Q: An aspartate on a strand of the target offers a negative charge beside a largely nonpolar patch. The target is tRNA1(Val) (adenine(37)-N6)-methyltransferase from Aliiglaciecola, possibly just one domain.

Its sequence is: MAATSRFEGFRFKQFAIEHKNCAMKVGTDGILLGSWIPTGDYSSILDIGTGSGLIAIMLAQRSVAQCDILGIDIDQSAILQAQKNALNCPWSSQLTFVHRALQQLPQIQRYDLIVSNPPYFEGKSGELLSSDANFISDSRRKARHNNTLNFSELFQHVSILLNKDAYFYCILPAETIALEALAQEHGLYCDRRTWVKSSPFKPPKRQLLRFGFEPAQPQVTDLCIHDCEGAYSADYIELCRDYYLNF

The starting 70-residue minibinder is: MSKIYPREEAIELLKELIKKYPRKKKLYEVLLAILEAIEGVDFDADLKKVLKKGEKIPSVFLNIPKKKKQ

Structure prediction before any mutation:
């Protein structure tokens, strides 16, 4: 046993994610989003803000061998970690990770699935999401905008990069508002929303969202992580069964 | 870790990958367009071995350096 080397990450049934060199560690949001996306015969997948590569690798597990998955991130250390994680999983031939901002991604391919767990959003009322209640948010946004993506830019680039019969999937805080109107400015409609609650009697903490080009009203569902007695709910276990070791 | 390739060498490797794996043409064209906008990448050195051996369709890992390589 190597005296100084230690695994710093998260183990799943079929793969492991190291996240030592990532600002964002493996957490519930990524596992929720990766699990929530349905299995399908996708030929091309884009993971925006891929981080450790968690969601891209989760999707590779449930994809046909011919599916190409591209993960992009502005954090070079994260991309190096994602590359290492891909080499250590069974689906490495399906995975490509590139240090690149969404705004700089060539617009020569459209994707059958686009996914994002976006840690870099900030704003109020349809701008970049921020937990800061300070009224001077516009000034702070401009000062930090060099490395951030607002929702308008996200939907703009997604609308160009997404195949017309395909979907964009994301997870966001439950309190994020005005997204549907902003997406519609770029021809994208939310047709599914799942509110994620810690238990049945608590307000939702997250929302899982699906966007497509067909005008629609969202089909709305709830997902509770725990039941009334504090155990993991049957729905959460079934959703994540292919991934968590003990489900 | 992978060896960082000069931009021209990385471009030629991707053109060879397109010929060997036409199913991945769109992916490799995206990567080529990225290379035309930057001055270098970090490739897995074993990609050349895969192309010669006819093994599984390779993934390509790009590590864009912060500064130009000689």
């Amino acid at each position: 046993m190597a005296a100084t080397s230690r695994f710093e990450g998260f183990r799943f049934k079929q793969f492991a994610i190291e996240h030592k060199n990532c600002a964002m560690k493996v957490g519930t949001d990524g596992i929720l989003l990766g699990s929530w996306i349905p299995t399908g015969d996708y030929s091309s997948i884009l993971d925006i803000g891929t981080g450790s590569g968690l969601i891209a690798i989760m999707l590779a597990q449930r994809s046909v061998a011919q599916c190409d998955i591209l993960g992009i991130d502005i954090d070079q250390s994260a991309i190096l970690q994602a590359q290492k994680n891909a080499l250590n999983c069974p689906w490495s031939s399906q995975l490509t990770f590139v240090h690149r901002a969404l705004q700089q991604l060539p617009q020569i391919q459209r994707y059958d699935l686009i996914v994002s767990n976006p840690p870099y959003f900030e704003g109020k009322s349809g701008e970049l999401l921020s937990s800061d209640a300070n009224f001077i948010s516009d000034s702070r946004r401009k000062a930090r905008h060099n490395n951030t993506l607002n929702f308008s830019e996200l939907f703009q680039h997604v609308s160009i990069l997404l195949n017309k019969d395909a979907y964009f999937y994301c997870i966001l805080p439950a309190e994020t508002i005005a997204l549907e109107a902003l997406a519609q400015e770029h021809g994208l409609y939310c047709d599914r929303r799942t509110w994620v609650k810690s238990s049945p009697f608590k307000p939702p903490k997250r929302q899982l969202l699906r966007f497509g080009f067909e005008p629609a009203q969202p089909q709305v569902t709830d997902l509770c992580i725990h039941d009334c007695e504090g155990a993991y709910s049957a729905d959460y276990i079934e959703l994540c069964r292919d991934y968590y070791l003990n489900f | 870790m992978s060896k960082i390739y000069p931009r021209e060498e990385a471009i030629e490797l991707l053109k060879e990958l397109i010929k060997k794996y036409p199913r991945k043409k769109k992916l490799y064209e995206v990567l080529l367009a990225i290379l035309e906008a930057i001055e270098g990448v970090d490739f897995d050195a074993d990609l050349k071995k895969v192309l010669k051996k006819g093994e599984k369709i390779p993934s390509v890992f790009l590590n864009i350096p912060k500064k130009k390589k000689q």

How do they meet?

A: The binder's R23 and K24 form salt bridges with that aspartate, D68. Its second helix lies against the target's T96, P106 and I108, and its F61 against the target's Q83 and L87. All structures and binding outcomes here are computed estimates, not measurements.

Q: Each trial alters the working design, the best binder so far. Does A33V gain or lose predicted affinity?

A: It loses a great deal. A33, in the second helix, rests on the target's P106, and with valine no reliable pose emerges. A branched side chain probably crowds this close fit.

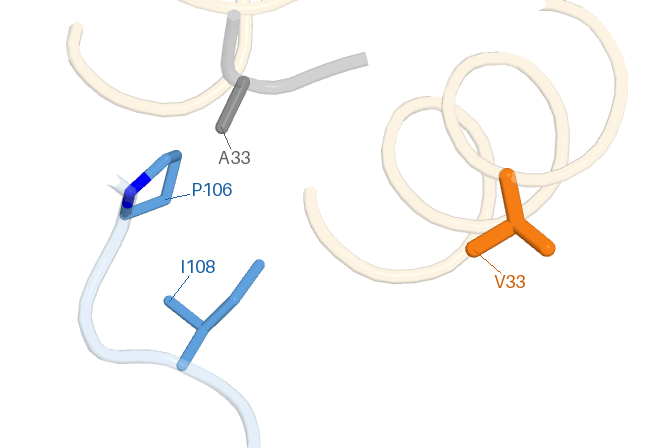
A33V overlaid on the earlier pose near P106 and I108, with the old side chain gray, the new one orange and target residues blue. In every panel, a dashed line is a polar contact in that particular model; the text goes by what most predictions agree on, which may be fewer bonds.

Q: Does P65K reduce predicted binding?

A: No, it increases it. Neither residue steadily touches the target, but the binder's S59 gains a hydrogen bond to the target's S92. Replacing proline restores a backbone NH, which may settle the third strand, home to both positions. P65K joins the working design.

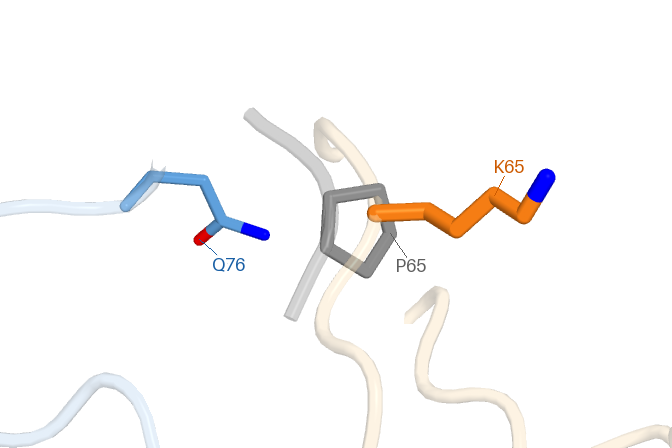
P65K near the target's Q76.

Q: Does K53E weaken or strengthen the modelled association?

A: It weakens it. This loop position has no steady target contact either way, yet the S59 bond disappears and K24 stops nestling against the target's D68. The charge reversal seems to act indirectly.

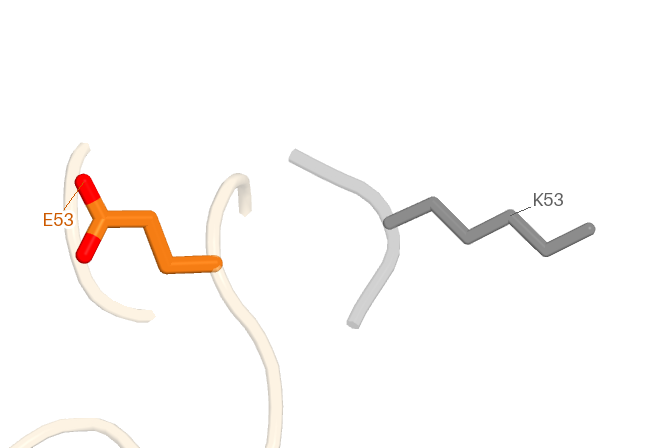
K53E, with the old binder overlaid on the new pose and no target residue close enough to draw.

Q: True or false: K66P is predicted to bind less tightly than the working design.

A: False; predicted binding is roughly equal. Neither side chain engages the target, and this spot on the third strand apparently tolerates proline. The swap is not kept.

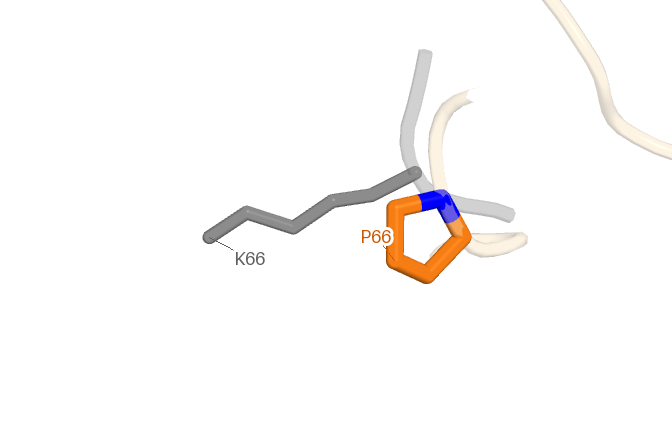
K66P, with no target residue close enough to draw.

Q: Is K53E+E55D expected to gain or lose affinity?

A: It is expected to lose affinity. In the binder's loop, D55 grazes the target's S93, and P58 now meets the target's L87 and S92. However, the same K24 and S59 contacts vanish as with K53E alone, so that swap may account for the loss.

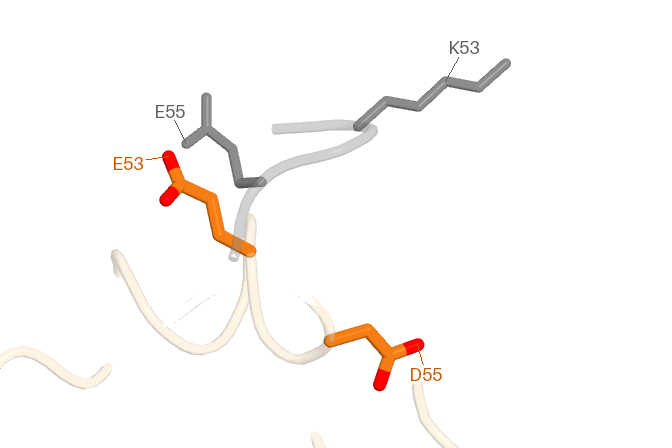
K53E+E55D, with the old binder overlaid on the new pose and no target residue close enough to draw.

Q: Does K24N+L31N reduce binding in the model?

A: Yes, sharply, and the binder has no dependable placement. K24 normally pairs with the target's D68 and hydrogen-bonds to its S93 backbone, while L31 covers its T96. Asparagine offers neither lysine's charge nor leucine's nonpolar bulk, but this trial cannot apportion the blame.

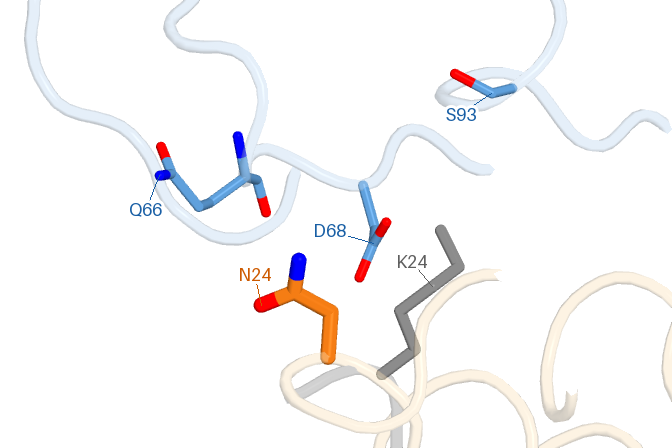
K24N near the target's Q66, D68 and S93.

Q: Does L31T alone weaken or strengthen the predicted association?

A: It weakens it greatly, again leaving the pose uncertain. Threonine and asparagine are both smaller and more polar than leucine, suggesting that this helix position needs a substantial hydrophobic group against the target's T96.

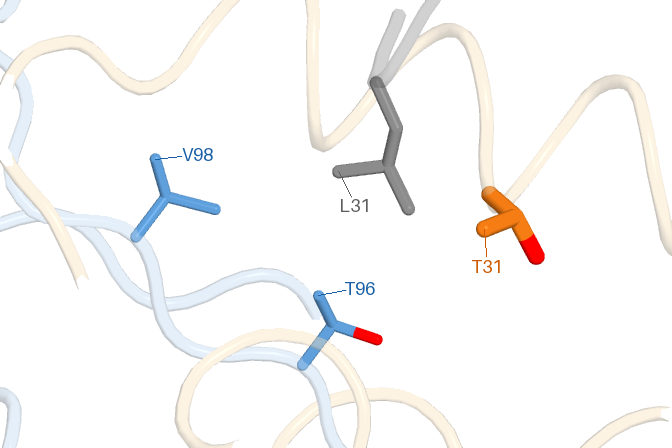
L31T overlaid on the earlier pose near the target's T96 and V98.

Q: True or false: V30E+A37D binds less tightly in the prediction.

A: True, it is predicted to bind far less tightly, with no convincing pose. On the second helix, V30 sits against the target's P106 and I108, while A37 only brushes its R100. Burying glutamate in that nonpolar patch is a plausible cause, though neither swap is tried alone.

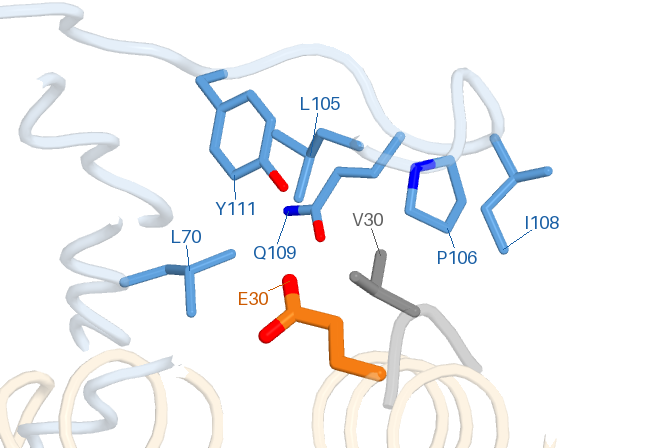
V30E overlaid on the earlier pose near the target's L105, P106, I108 and Y111.

Q: Does R23M+L27V gain or lose computed affinity?

A: It gains affinity. In the binder's loop, R23 gives up its salt bridge to the target's D68 and its hydrogen bond to the Q66 backbone; methionine merely skims D68. V27 keeps leucine's helix contacts with the target's D68 and T96. Farther off, the binder's V50 now leans on the target's L87, and K52 hydrogen-bonds to that residue's backbone. The pair may let the binder seat differently, and both swaps enter the working design.

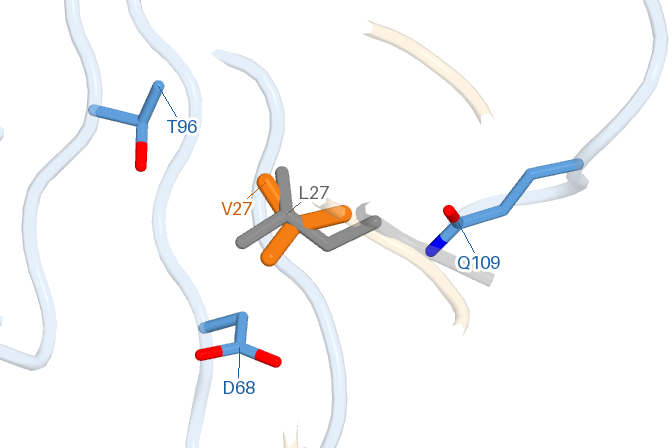
L27V near the target's D68, T96 and Q109.

Q: Is M23R+E55D predicted to reduce binding?

A: Yes, by a wide margin. Arginine recovers its contacts with the target's Q66 and D68, and the binder's I64 gains a backbone hydrogen bond to the target's Q76. But V50 leaves the target's L87, K52 releases the L87 and C89 backbones, and D55 lacks glutamate's light touch on the P90 loop region. A restored salt bridge apparently does not compensate.

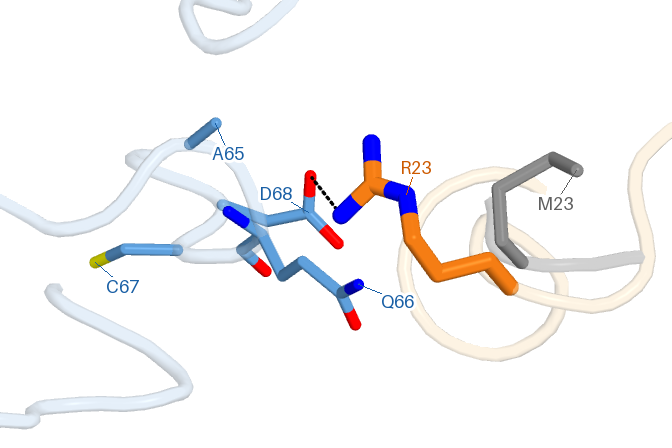
M23R near the target's A65, Q66, C67 and D68.

Q: Does F61K weaken or strengthen the computed association?

A: It weakens it severely. From the third strand, F61 spans the target's Q83, L87 and T96. Lysine retains only Q83, and the binder's K52 loses its hydrogen bond to the target's S92. A slender, charged chain probably cannot cover the surface that the flat ring does.

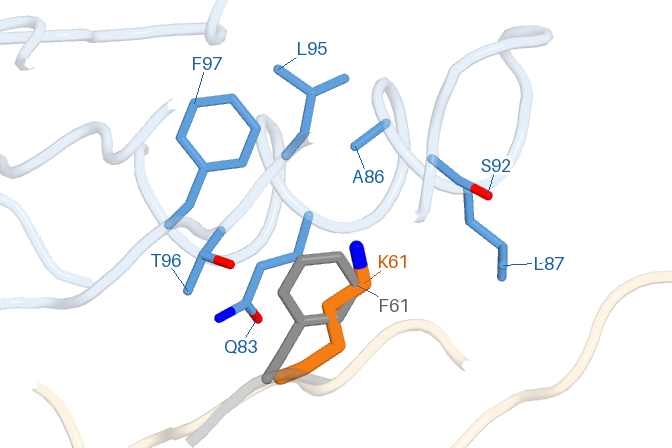
F61K near the target's Q83, L87, T96 and F97.

Q: True or false: K52R+S59V is expected to bind less tightly.

A: False; expected binding is about level. R52 keeps lysine's hydrogen bonds to the target's C89 backbone and S92, but drops the one to L87. V59 trades serine's hydrogen bonding with S92 for nonpolar contact with L87 and S92. Gains and losses may cancel, and the working design stays.

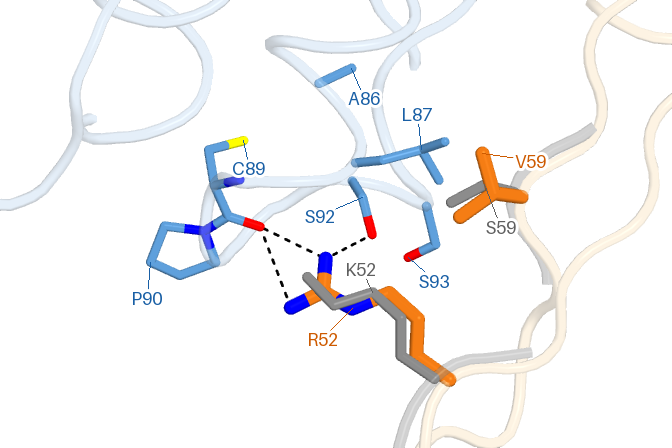
K52R+S59V near the target's L87, C89, P90 and S92.

Q: Does M23R by itself gain or lose predicted affinity?

A: It loses heavily. Arginine lies against the target's Q66 without a salt bridge to D68. The binder's I38 reaches the target's R100, but the same V50 and K52 contacts disappear as with M23R+E55D. With V27 present, methionine is thus favored, perhaps because arginine draws the binder away from the target's L87.

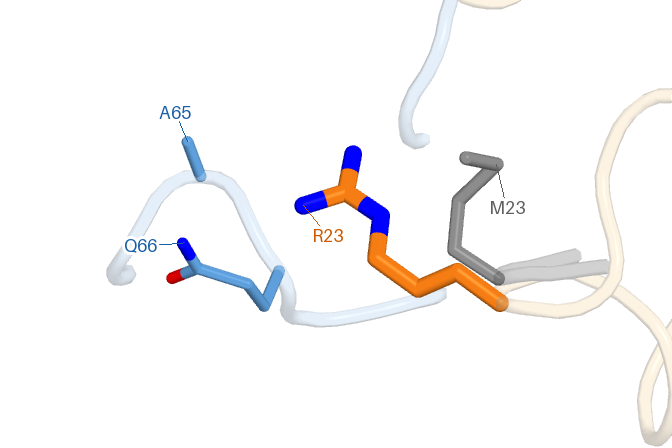
M23R near the target's A65 and Q66.

Q: Does E55T reduce modelled binding?

A: Yes, drastically, and no clear pose remains. E55 only grazes the target's P90, S92 and S93, so its contacts hardly explain this. Losing the charge or adding a branch near the backbone might disturb the binder's loop.

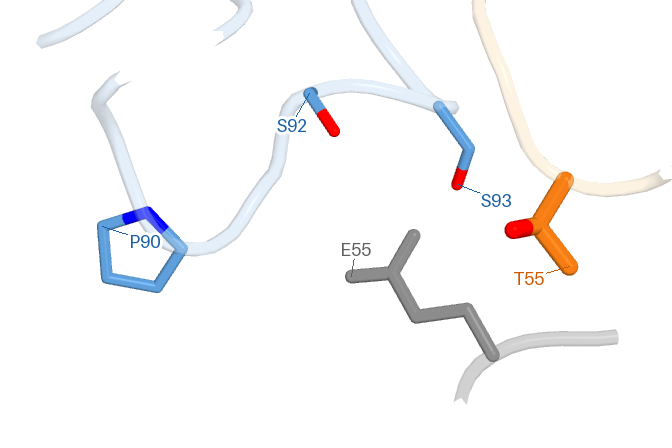
E55T overlaid on the earlier pose near the target's P90, S92 and S93.

Q: Does E55D alone weaken or strengthen the predicted association?

A: It does neither. Aspartate just brushes the target's S92. Since the shorter acid serves about as well and threonine does not, charge may matter more than reach. The working design keeps E55.

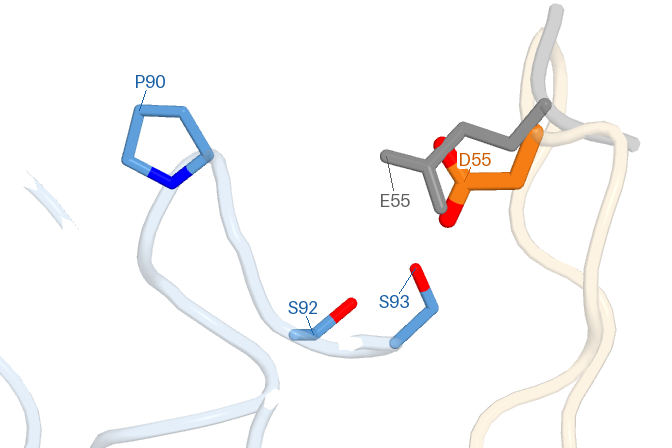
E55D near the target's P90, S92 and S93.

Q: True or false: I4T binds less tightly in the model.

A: True, its modelled binding is much weaker, without a trustworthy pose. I4, in the first strand, has no steady target contact, so the interface offers no explanation. It may support the binder's own fold.

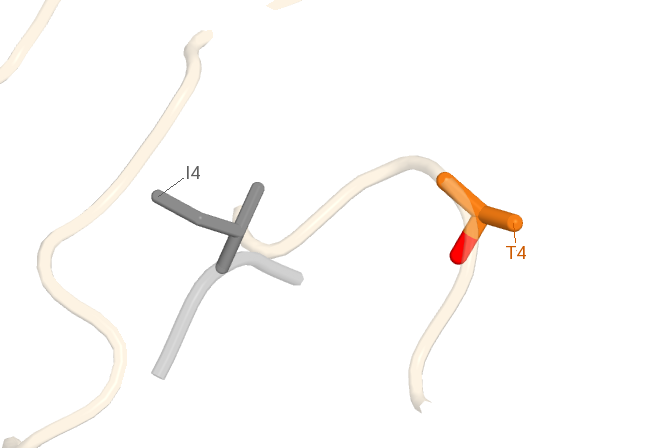
I4T overlaid on the earlier pose, with no target residue close enough to draw.

Q: Which design comes out best overall?

A: The one carrying R23M+L27V+P65K. It is predicted to bind far better than the starting design, with a confidently modelled interface.

Its sequence is: MSKIYPREEAIELLKELIKKYPMKKKVYEVLLAILEAIEGVDFDADLKKVLKKGEKIPSVFLNIKKKKKQ

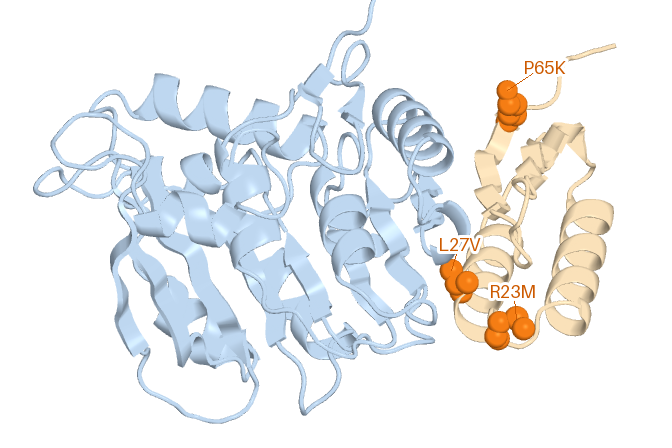
The whole final complex, with the target pale blue, the binder pale orange and side chains that differ from the start as orange spheres.

Q: What does this target want from a binder?

A: The predictions favor a nonpolar helix face: small A33 against the target's P106, hydrophobic L31 over its T96, and V27, V30 and I34 alongside. They favor aromatic F61 across the target's Q83, L87 and T96, with V50 also meeting L87.

Around these, the binder's K24 supplies a positive charge for the target's D68, while K52 and S59 hydrogen-bond around its S92, though arginine and valine together do about as well there. The models prefer methionine to arginine at binder position 23 when V27 is present, lysine to proline at 65, and an acid at 55.

They disfavor branching at 33, smaller polar residues at 31, lysine at 61 and the acidic pair at 30 and 37. Positions without steady target contact need care too: reversing the charge of K53 or making I4 polar lowers predicted binding.